Client: The target is a methylated-DNA--[protein]-cysteine S-methyltransferase from Desulfosarcina: MNRYRIVETAFGHAALAFSVEPFRLLEVKLPQADIDSLCQPFDSLCWQIDAHHPAVASIAASLIRYFDGEPIDIPWPVMDFSRFTPSQQAVYRTVATIPYGETASYGQVARMAGFPRAARFVGTTMANNRYPVFIPCHRVIRSDGSPGGFGGGEPLKKRMLALESESAAG

The starting design is a 76-residue minibinder: MPYTLEELQEIFDEIAAMDDPDYAKDFFESVADMDPEEILLYMQFPAEELEMDPDDEIARREYDFLAALYEYKQAQ

Predicted starting complex, target first:
């Protein structure tokens, strides 16, 4: 049965979509100001709100800590990458190695993933990321230092990069 | 019938017209020296992008260009 939880963060309302028995994280929704827009997709699918499952509570606490400026661990055991191609999985695993407070270009990620001439594929794979924050696609930027695209919008990407830069310095 | 150089130029010009000119230039430069085996390997990426979004016009043009480039290189 599919469920979701709202997570109140310093950057706004986020959400975690998950299944139970077994527990699987299905999607992370990035923070936004409008809670009704955040909930509507789940409510239209008749998903149930469940704030109390122990595993989602742990992941929600991590998400809250991230937006308070703390580095967090990736909850690999509950994530499902089996619907992604081997090439997409290689990109996500590569992006996961970018340290908190650091960045890499799309081309650097392509080279590290084993496909040096596929930088656009890295970009489209980032756009398909179901686990933003945990798989840190916001740390992938253009080689000229400009942020590039982001599912939560460029202003949120810049705020997240600034958060990490300020926290790493401190 | 293998593609002519003119036909390849027309395909490239279509990509450039759809995209940021810097992107189109970078794409062409990144693929122009590929041998046929490399072209086949890299065709998988726009193919996968089209599976993710069938309306991805950039991926469609990249795929078509790589297919044409493959035929051109095979004729050389």
């Amino acid at each position: 049965m599919n469920r979701y939880r709202i997570v109140e963060t310093a950057f706004g309302h986020a959400a975690l979509a998950f299944s139970v028995e077994p527990f699987r994280l299905l999607e992370v929704k990035l923070p936004q100001a409008d809670i009704d827009s955040l909930c509507q997709p789940f409510d239209s699918l008749c998903w149930q709100i469940d704030a109390h499952h122990p595993a989602v509570a742990s992941i929600a606490a991590s998400l809250i800590r991230y937006f308070d400026g703390e580095p967090i661990d990736i909850p690999w055991p509950v994530m499902d990458f089996s619907r992604f191609t081997p090439s997409q999985q290689a990109v996500y695993r590569t992006v996961a190695t970018i340290p908190y407070g650091e960045t890499a270009s799309y081309g650097q990620v392509a080279r590290m993933a084993g496909f040096p001439r596929a930088a656009r594929f890295v970009g489209t794979t980032m756009a398909n990321n179901r686990y933003p924050v945990f798989i840190p696609c916001h740390r992938v930027i253009r080689s000229d230092g400009s942020p590039g695209g982001f599912g939560g919008g460029e202003p949120l990407k810049k705020r997240m990069l600034a958060l990490e830069s300020e926290s790493a310095a401190g | 019938m293998p593609y002519t150089l003119e036909e390849l130029q027309e395909i490239f010009d279509e990509i450039a017209a759809m995209d940021d000119p810097d992107y189109a230039k970078d794409f062409f430069e990144s693929v122009a020296d590929m041998d046929p085996e490399e072209i086949l390997l890299y065709m998988q990426f726009p193919a996968e992008e089209l599976e993710m979004d069938p309306d991805d016009e950039i991926a469609r043009r990249e795929y078509d260009f790589l297919a044409a480039l493959y035929e051109y290189k095979q004729a050389q």

Where do they meet?

Consultant: At a largely helical patch where the target offers aromatic Phe115 and Phe121, flanked by positively charged Arg117 and Arg120. The binder's third helix lies across the phenylalanines, and its acidic residues reach the arginines. The structures and all effects on binding come from computation, with nothing measured.

Client: Each trial changes the binder from the parent, the best design so far. What about glutamate 38 to tryptophan, phenylalanine 45 to tryptophan and glutamate 48 to histidine?

Consultant: The predicted effect is strongly negative, with no reliable placement of the binder. In the parent, Glu38 pairs with target Arg117, Phe45 rests against both target phenylalanines, and Glu48 hydrogen-bonds to target Thr85. Lost charge and added bulk may both hurt.

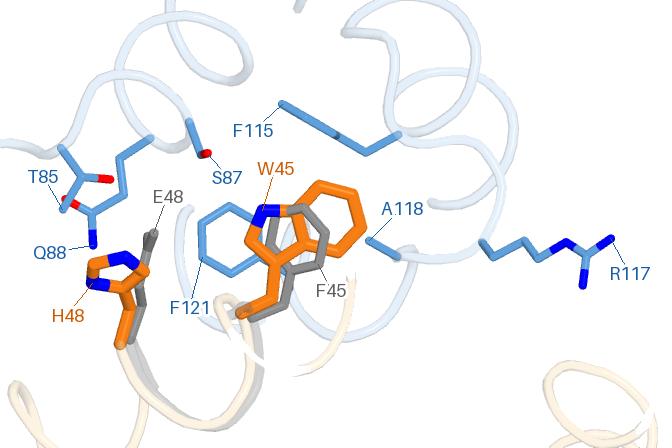
Phenylalanine 45 to tryptophan and glutamate 48 to histidine, overlaid on the parent's pose near target Thr85, Phe115 and Phe121, with old side chains gray, new ones orange and target residues blue. In every panel, a dashed line is a polar contact in that particular model; the discussion ignores those that don't recur across predictions.

Client: Tyrosine 23 to leucine, phenylalanine 45 to leucine and proline 46 to alanine?

Consultant: The predicted effect is large and positive, making this the parent. Loop residue Leu23 keeps target Arg120 and adds Tyr106 and Ala119. Leu45 still covers the target phenylalanines, while position 46 has no stable contact. Binder Asp19 and Asp20 gain salt bridges to target Arg120 and Arg142, respectively, though some Arg117 contacts go. The loop may seat better, but no swap is tested alone.

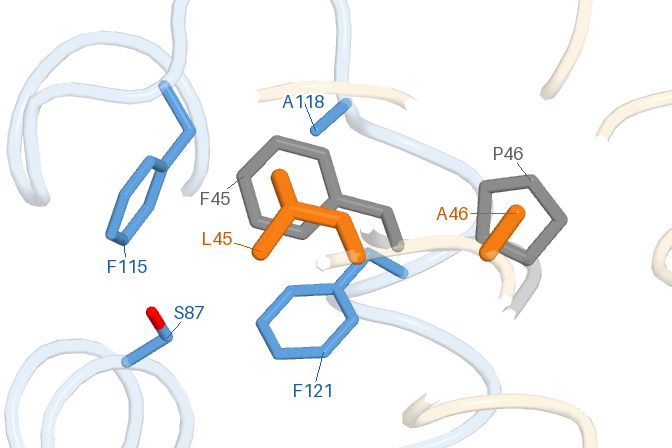
Phenylalanine 45 to leucine and proline 46 to alanine, beside target Phe115, Ala118 and Phe121.

Client: Tyrosine 42 to leucine, leucine 45 to methionine and glutamate 49 to arginine?

Consultant: Here the predicted effect is sharply negative, and the binder shifts. Leu42 loses the tyrosine's contact with target Arg117, though Met45 keeps the phenylalanines. Glu49 forms a salt bridge with target Arg120, which Arg49 cannot make and may repel.

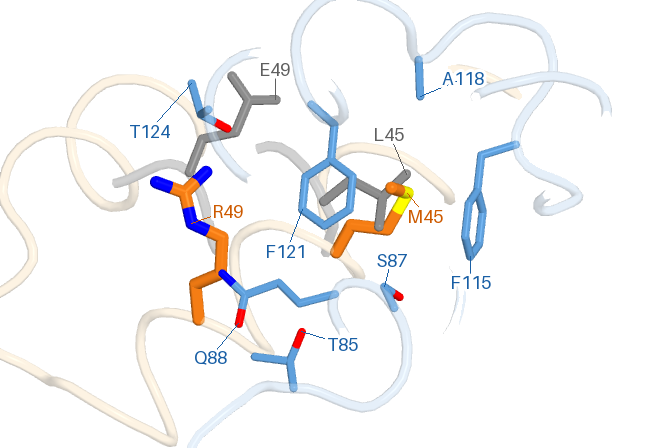
Leucine 45 to methionine and glutamate 49 to arginine, near target Thr85, Phe115 and Phe121.

Client: Aspartate 22 to asparagine, phenylalanine 28 to isoleucine and glutamate 48 to phenylalanine?

Consultant: The predicted effect is heavily negative, and no dependable pose emerges. The parent's Asp22 hydrogen-bonds to target Ser143 beside Arg142, and its Phe28 lies against target Arg117. Phenylalanine cannot replace Glu48's hydrogen bond to target Thr85, and removing acids probably weakens attraction to this basic surface.

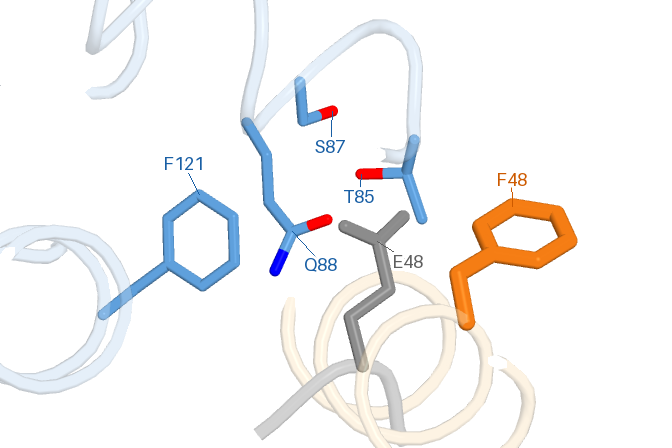
Glutamate 48 to phenylalanine, near target Thr85, Gln88 and Phe121.

Client: Aspartate 26 to proline, alanine 59 to lysine and glutamate 62 to lysine?

Consultant: A large negative effect is predicted, with a different pose. Binder Asp26's salt bridge to target Arg111 goes, and Pro26 only grazes Arg120. Positions 59 and 62, in the binder's fourth helix, lose their light touch on that arginine, plausibly because lysines repel it.

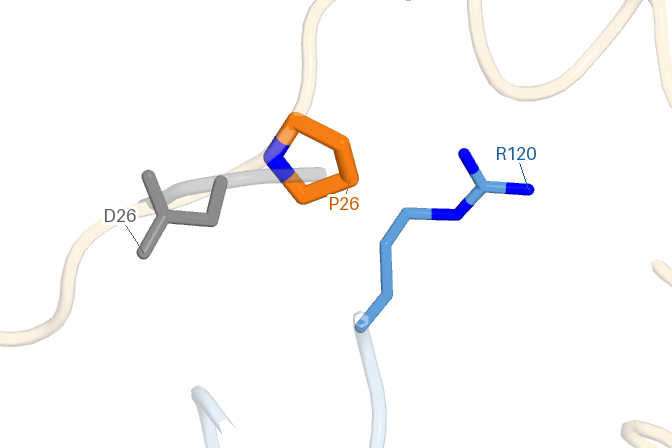
Aspartate 26 to proline near target Arg120, with the old binder overlaid on the new pose.

Client: Leucine 45 to phenylalanine, glutamate 49 to glutamine and glutamate 62 to lysine?

Consultant: The predicted effect is strongly negative, and the binder docks differently. Phe45 touches more of the target, but Gln49 gives up the glutamate's hold on target Arg120, Phe121 and Thr124, and Lys62 has no lasting contact. Less negative charge near Arg120 is a likely cause.

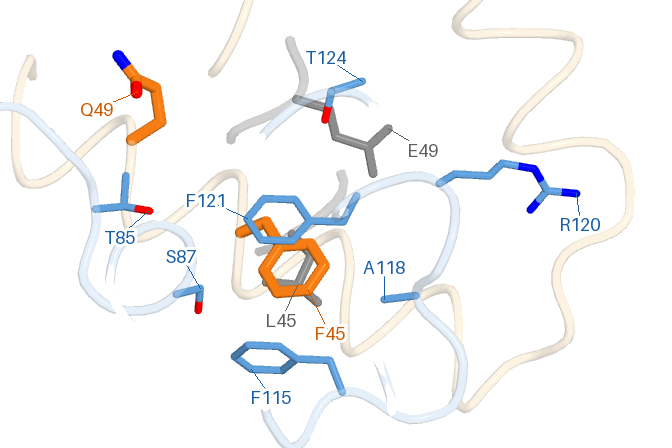
Leucine 45 to phenylalanine and glutamate 49 to glutamine, near target Phe115, Arg120 and Phe121.

Client: Lysine 25 to glutamine, isoleucine 58 to glutamate and glutamate 62 to glutamine?

Consultant: This gives a steeply negative predicted effect and no trustworthy pose. In the parent, Lys25 hydrogen-bonds to target Ser143, Ile58 leans on target Arg120, and Glu62 just brushes it. Arginine has a hydrocarbon stem as well as a charged tip, so position 58 may need nonpolar packing more than another acid.

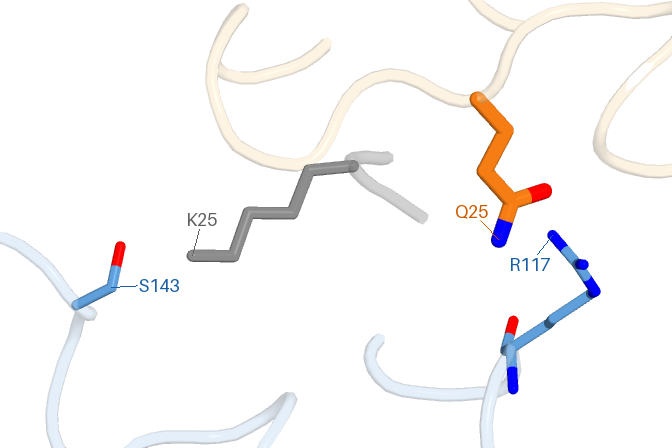
Lysine 25 to glutamine, overlaid on the parent's pose near target Arg117 and Ser143.

Client: Phenylalanine 28 to leucine, glutamate 38 to proline and isoleucine 58 to asparagine?

Consultant: The predicted effect is markedly negative, leaving the placement uncertain. The parent's Phe28, and faintly Glu38, touch target Arg117. Proline could disturb the binder's third helix, and Asn58 again puts a polar group where isoleucine meets target Arg120.

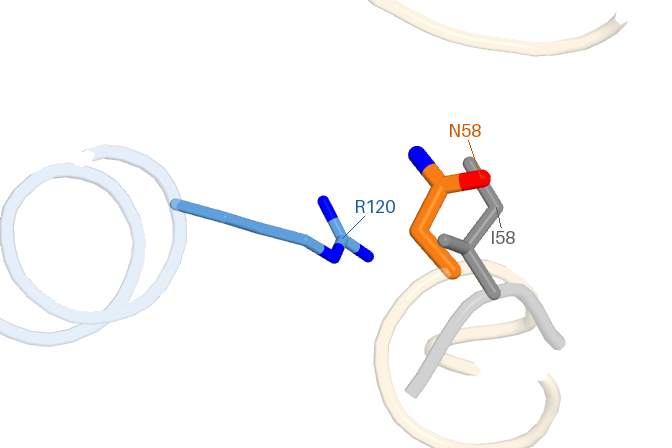
Isoleucine 58 to asparagine, overlaid on the parent's pose beside target Arg120.

Client: Lysine 25 to methionine, phenylalanine 27 to aspartate and glutamate 62 to tyrosine?

Consultant: The predicted effect is positive, and all three swaps enter the parent. Position 25 trades its hydrogen bond to target Ser143 for packing on Arg117, while Tyr62 settles against target Arg120. Asp27 only skims target Arg117, losing Phe27's backbone hydrogen bond, and binder Asp26 and Glu49 lose salt bridges. Better packing around the arginines may outweigh those losses.

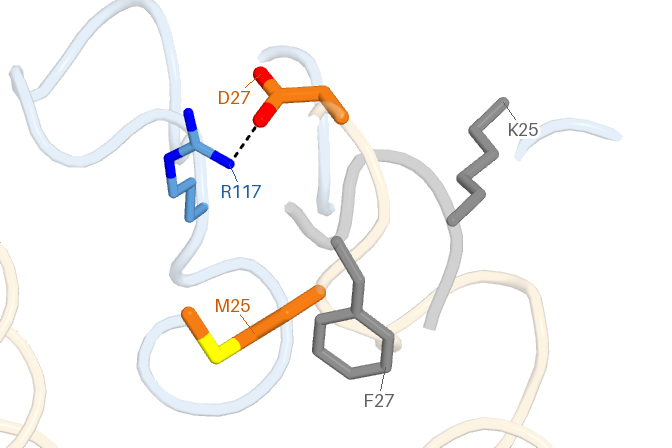
Lysine 25 to methionine and phenylalanine 27 to aspartate near target Arg117, with the old binder overlaid on the new pose.

Client: Leucine 45 to methionine, glutamate 49 to lysine and methionine 52 to glutamine?

Consultant: The predicted effect is very negative, with a shifted pose. Met45 keeps the target phenylalanines, but Lys49 loses steady contact. Binder Met52 spans target Gln88, Phe121, Thr124, Thr125 and Asn128, whereas Gln52 moves to Arg83 and Thr85. That broad patch seems to suit methionine's flexible, nonpolar chain.

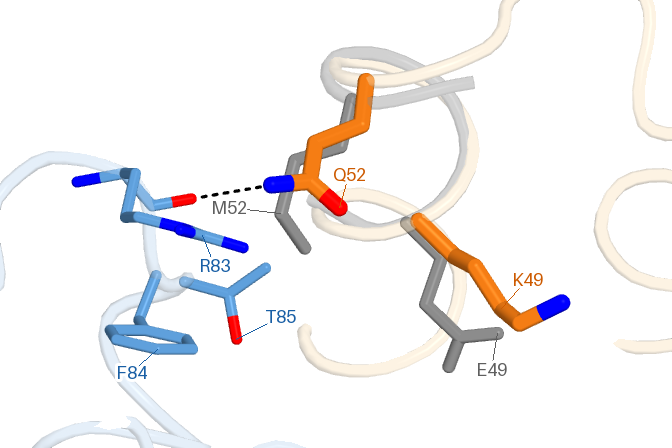
Methionine 52 to glutamine and glutamate 49 to lysine near target Arg83, Phe84 and Thr85, with the old binder overlaid on the new pose.

Client: Tyrosine 42 to glutamine, leucine 45 to phenylalanine and tyrosine 62 to phenylalanine?

Consultant: The predicted effect is plainly negative. Gln42 keeps the hydrogen bond to target Arg117's backbone but loses the ring's packing there and on Ala118. Phe45 adds target Ala118, while Phe62 slips off Arg120. Binder Glu49 regains its salt bridge, apparently too little to replace the tyrosines.

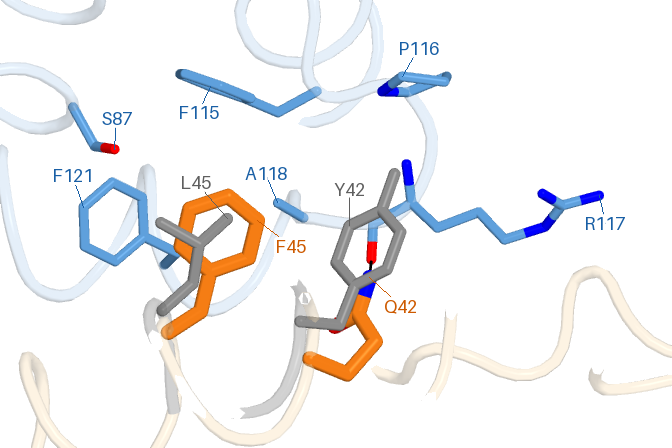
Leucine 45 to phenylalanine and tyrosine 42 to glutamine, near target Phe115, Arg117, Ala118 and Phe121.

Client: Aspartate 27 to glutamate, aspartate 56 to glutamine and alanine 59 to aspartate?

Consultant: A strongly negative effect is predicted, without a credible pose. The parent's Asp27 and Ala59 are marginal neighbors of target Arg117 and Arg120, respectively, but its Asp56 forms a salt bridge with Arg120. Losing that may matter most, and an acid at 59 does not rescue the design.

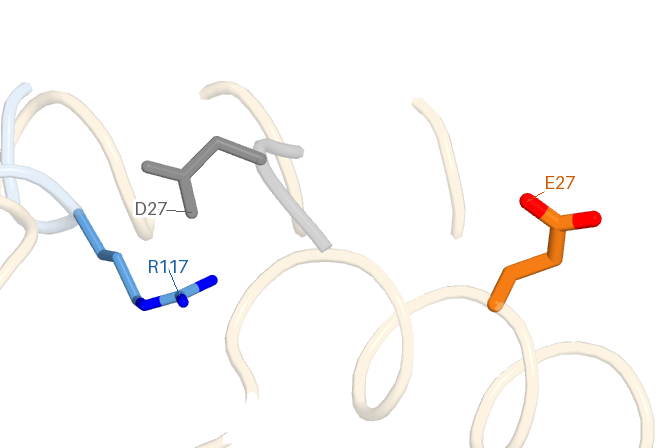
Aspartate 27 to glutamate, overlaid on the parent's pose near target Arg117.

Client: Leucine 23 to tyrosine, leucine 45 to asparagine and isoleucine 58 to leucine?

Consultant: The predicted effect is large and negative. Tyr23 and Leu58 keep their predecessors' partners, but Asn45 loses target Phe115, retaining only Phe121. A small polar side chain probably covers those rings poorly, and new salt bridges elsewhere do not compensate.

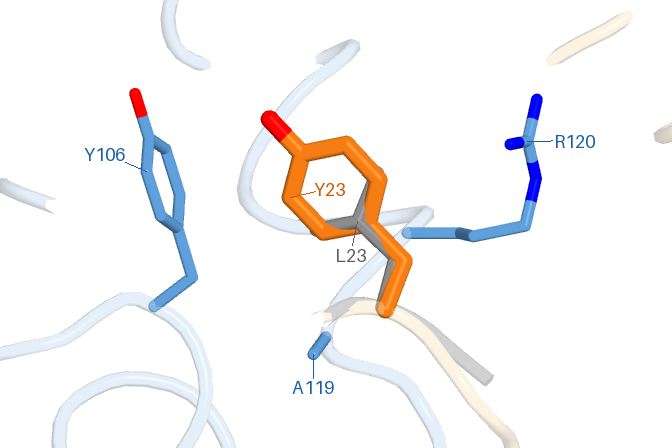
Leucine 23 to tyrosine, beside target Tyr106, Ala119 and Arg120.

Client: Glutamate 38 to glutamine, methionine 52 to leucine and aspartate 56 to serine?

Consultant: The predicted effect is sharply negative, and the binder slides. Gln38 and Ser56 forfeit salt bridges to target Arg117 and Arg120, respectively. Leu52 leaves methionine's patch for target Arg83, Phe84 and Thr85, so being nonpolar may not suffice there.

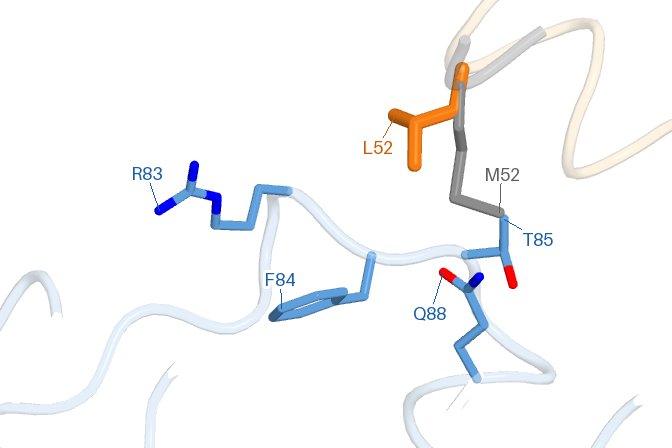
Methionine 52 to leucine near target Arg83, Phe84, Thr85 and Gln88, with the old binder overlaid on the new pose.

Client: Phenylalanine 12 to tyrosine, glutamate 29 to aspartate and aspartate 53 to asparagine?

Consultant: The predicted effect is positive, so these swaps are kept. None of these positions steadily touches the target, before or after. Binder Asp26, Ser30 and Met34 engage target Arg117 as Phe28 lets go, but the contacts do not reveal why.

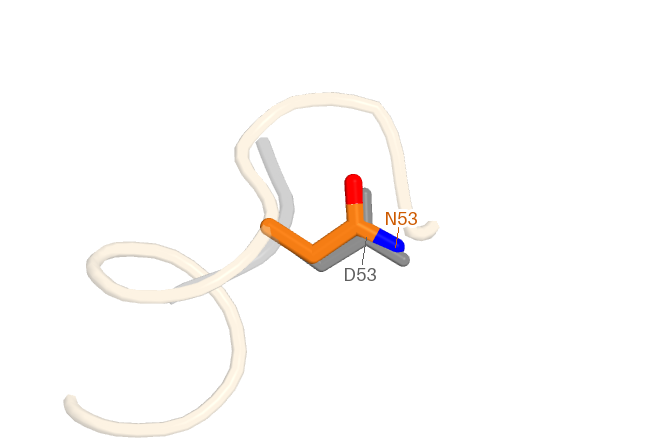
Aspartate 53 to asparagine, with no target residue near enough to draw.

Client: Which design is best overall?

Consultant: That one, with a confidently modelled interface and a large positive predicted effect relative to the start: MPYTLEELQEIYDEIAAMDDPDLAMDDFDSVADMDPEEILLYMQLAAEELEMNPDDEIARRYYDFLAALYEYKQAQ

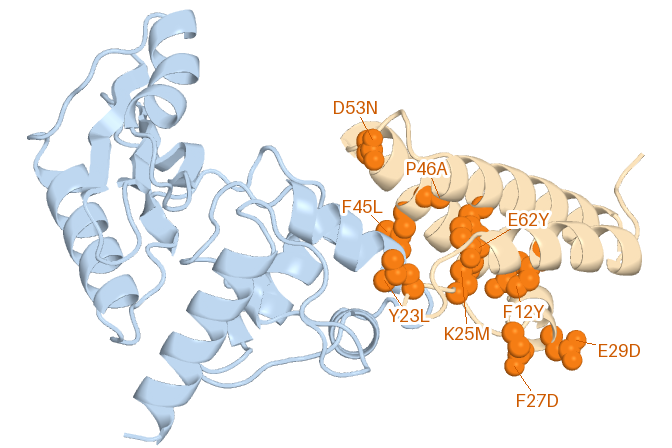
The final complex, with the target pale blue, the binder pale orange and side chains changed from the start as orange spheres.

Client: What does this target want from a binder?

Consultant: Allowing that swaps always come in groups, the predictions favor a nonpolar center ringed by acids. Binder Leu41 and Leu45 cover target Phe115, while Leu45 and Met52 meet Phe121, and Leu23 fits against Tyr106 and Ala119.

The target's arginines appear to want both charge and packing. Arg117 takes binder Asp26 and Glu38, with Met25 and Tyr42 alongside. Arg120 takes binder Asp19 and Asp56, with Glu49, Ile58 and Tyr62 against it. At the edges, binder Asp20 and Asp22 hold target Arg142 and Ser143, and Glu48 bonds to target Thr85 and Gln88.

The predictions disfavor positive charge at binder positions 49, 59 and 62, polar replacements at 45, 52 and 58, and giving up Tyr42 or the acids at 22, 38, 48, 49 and 56.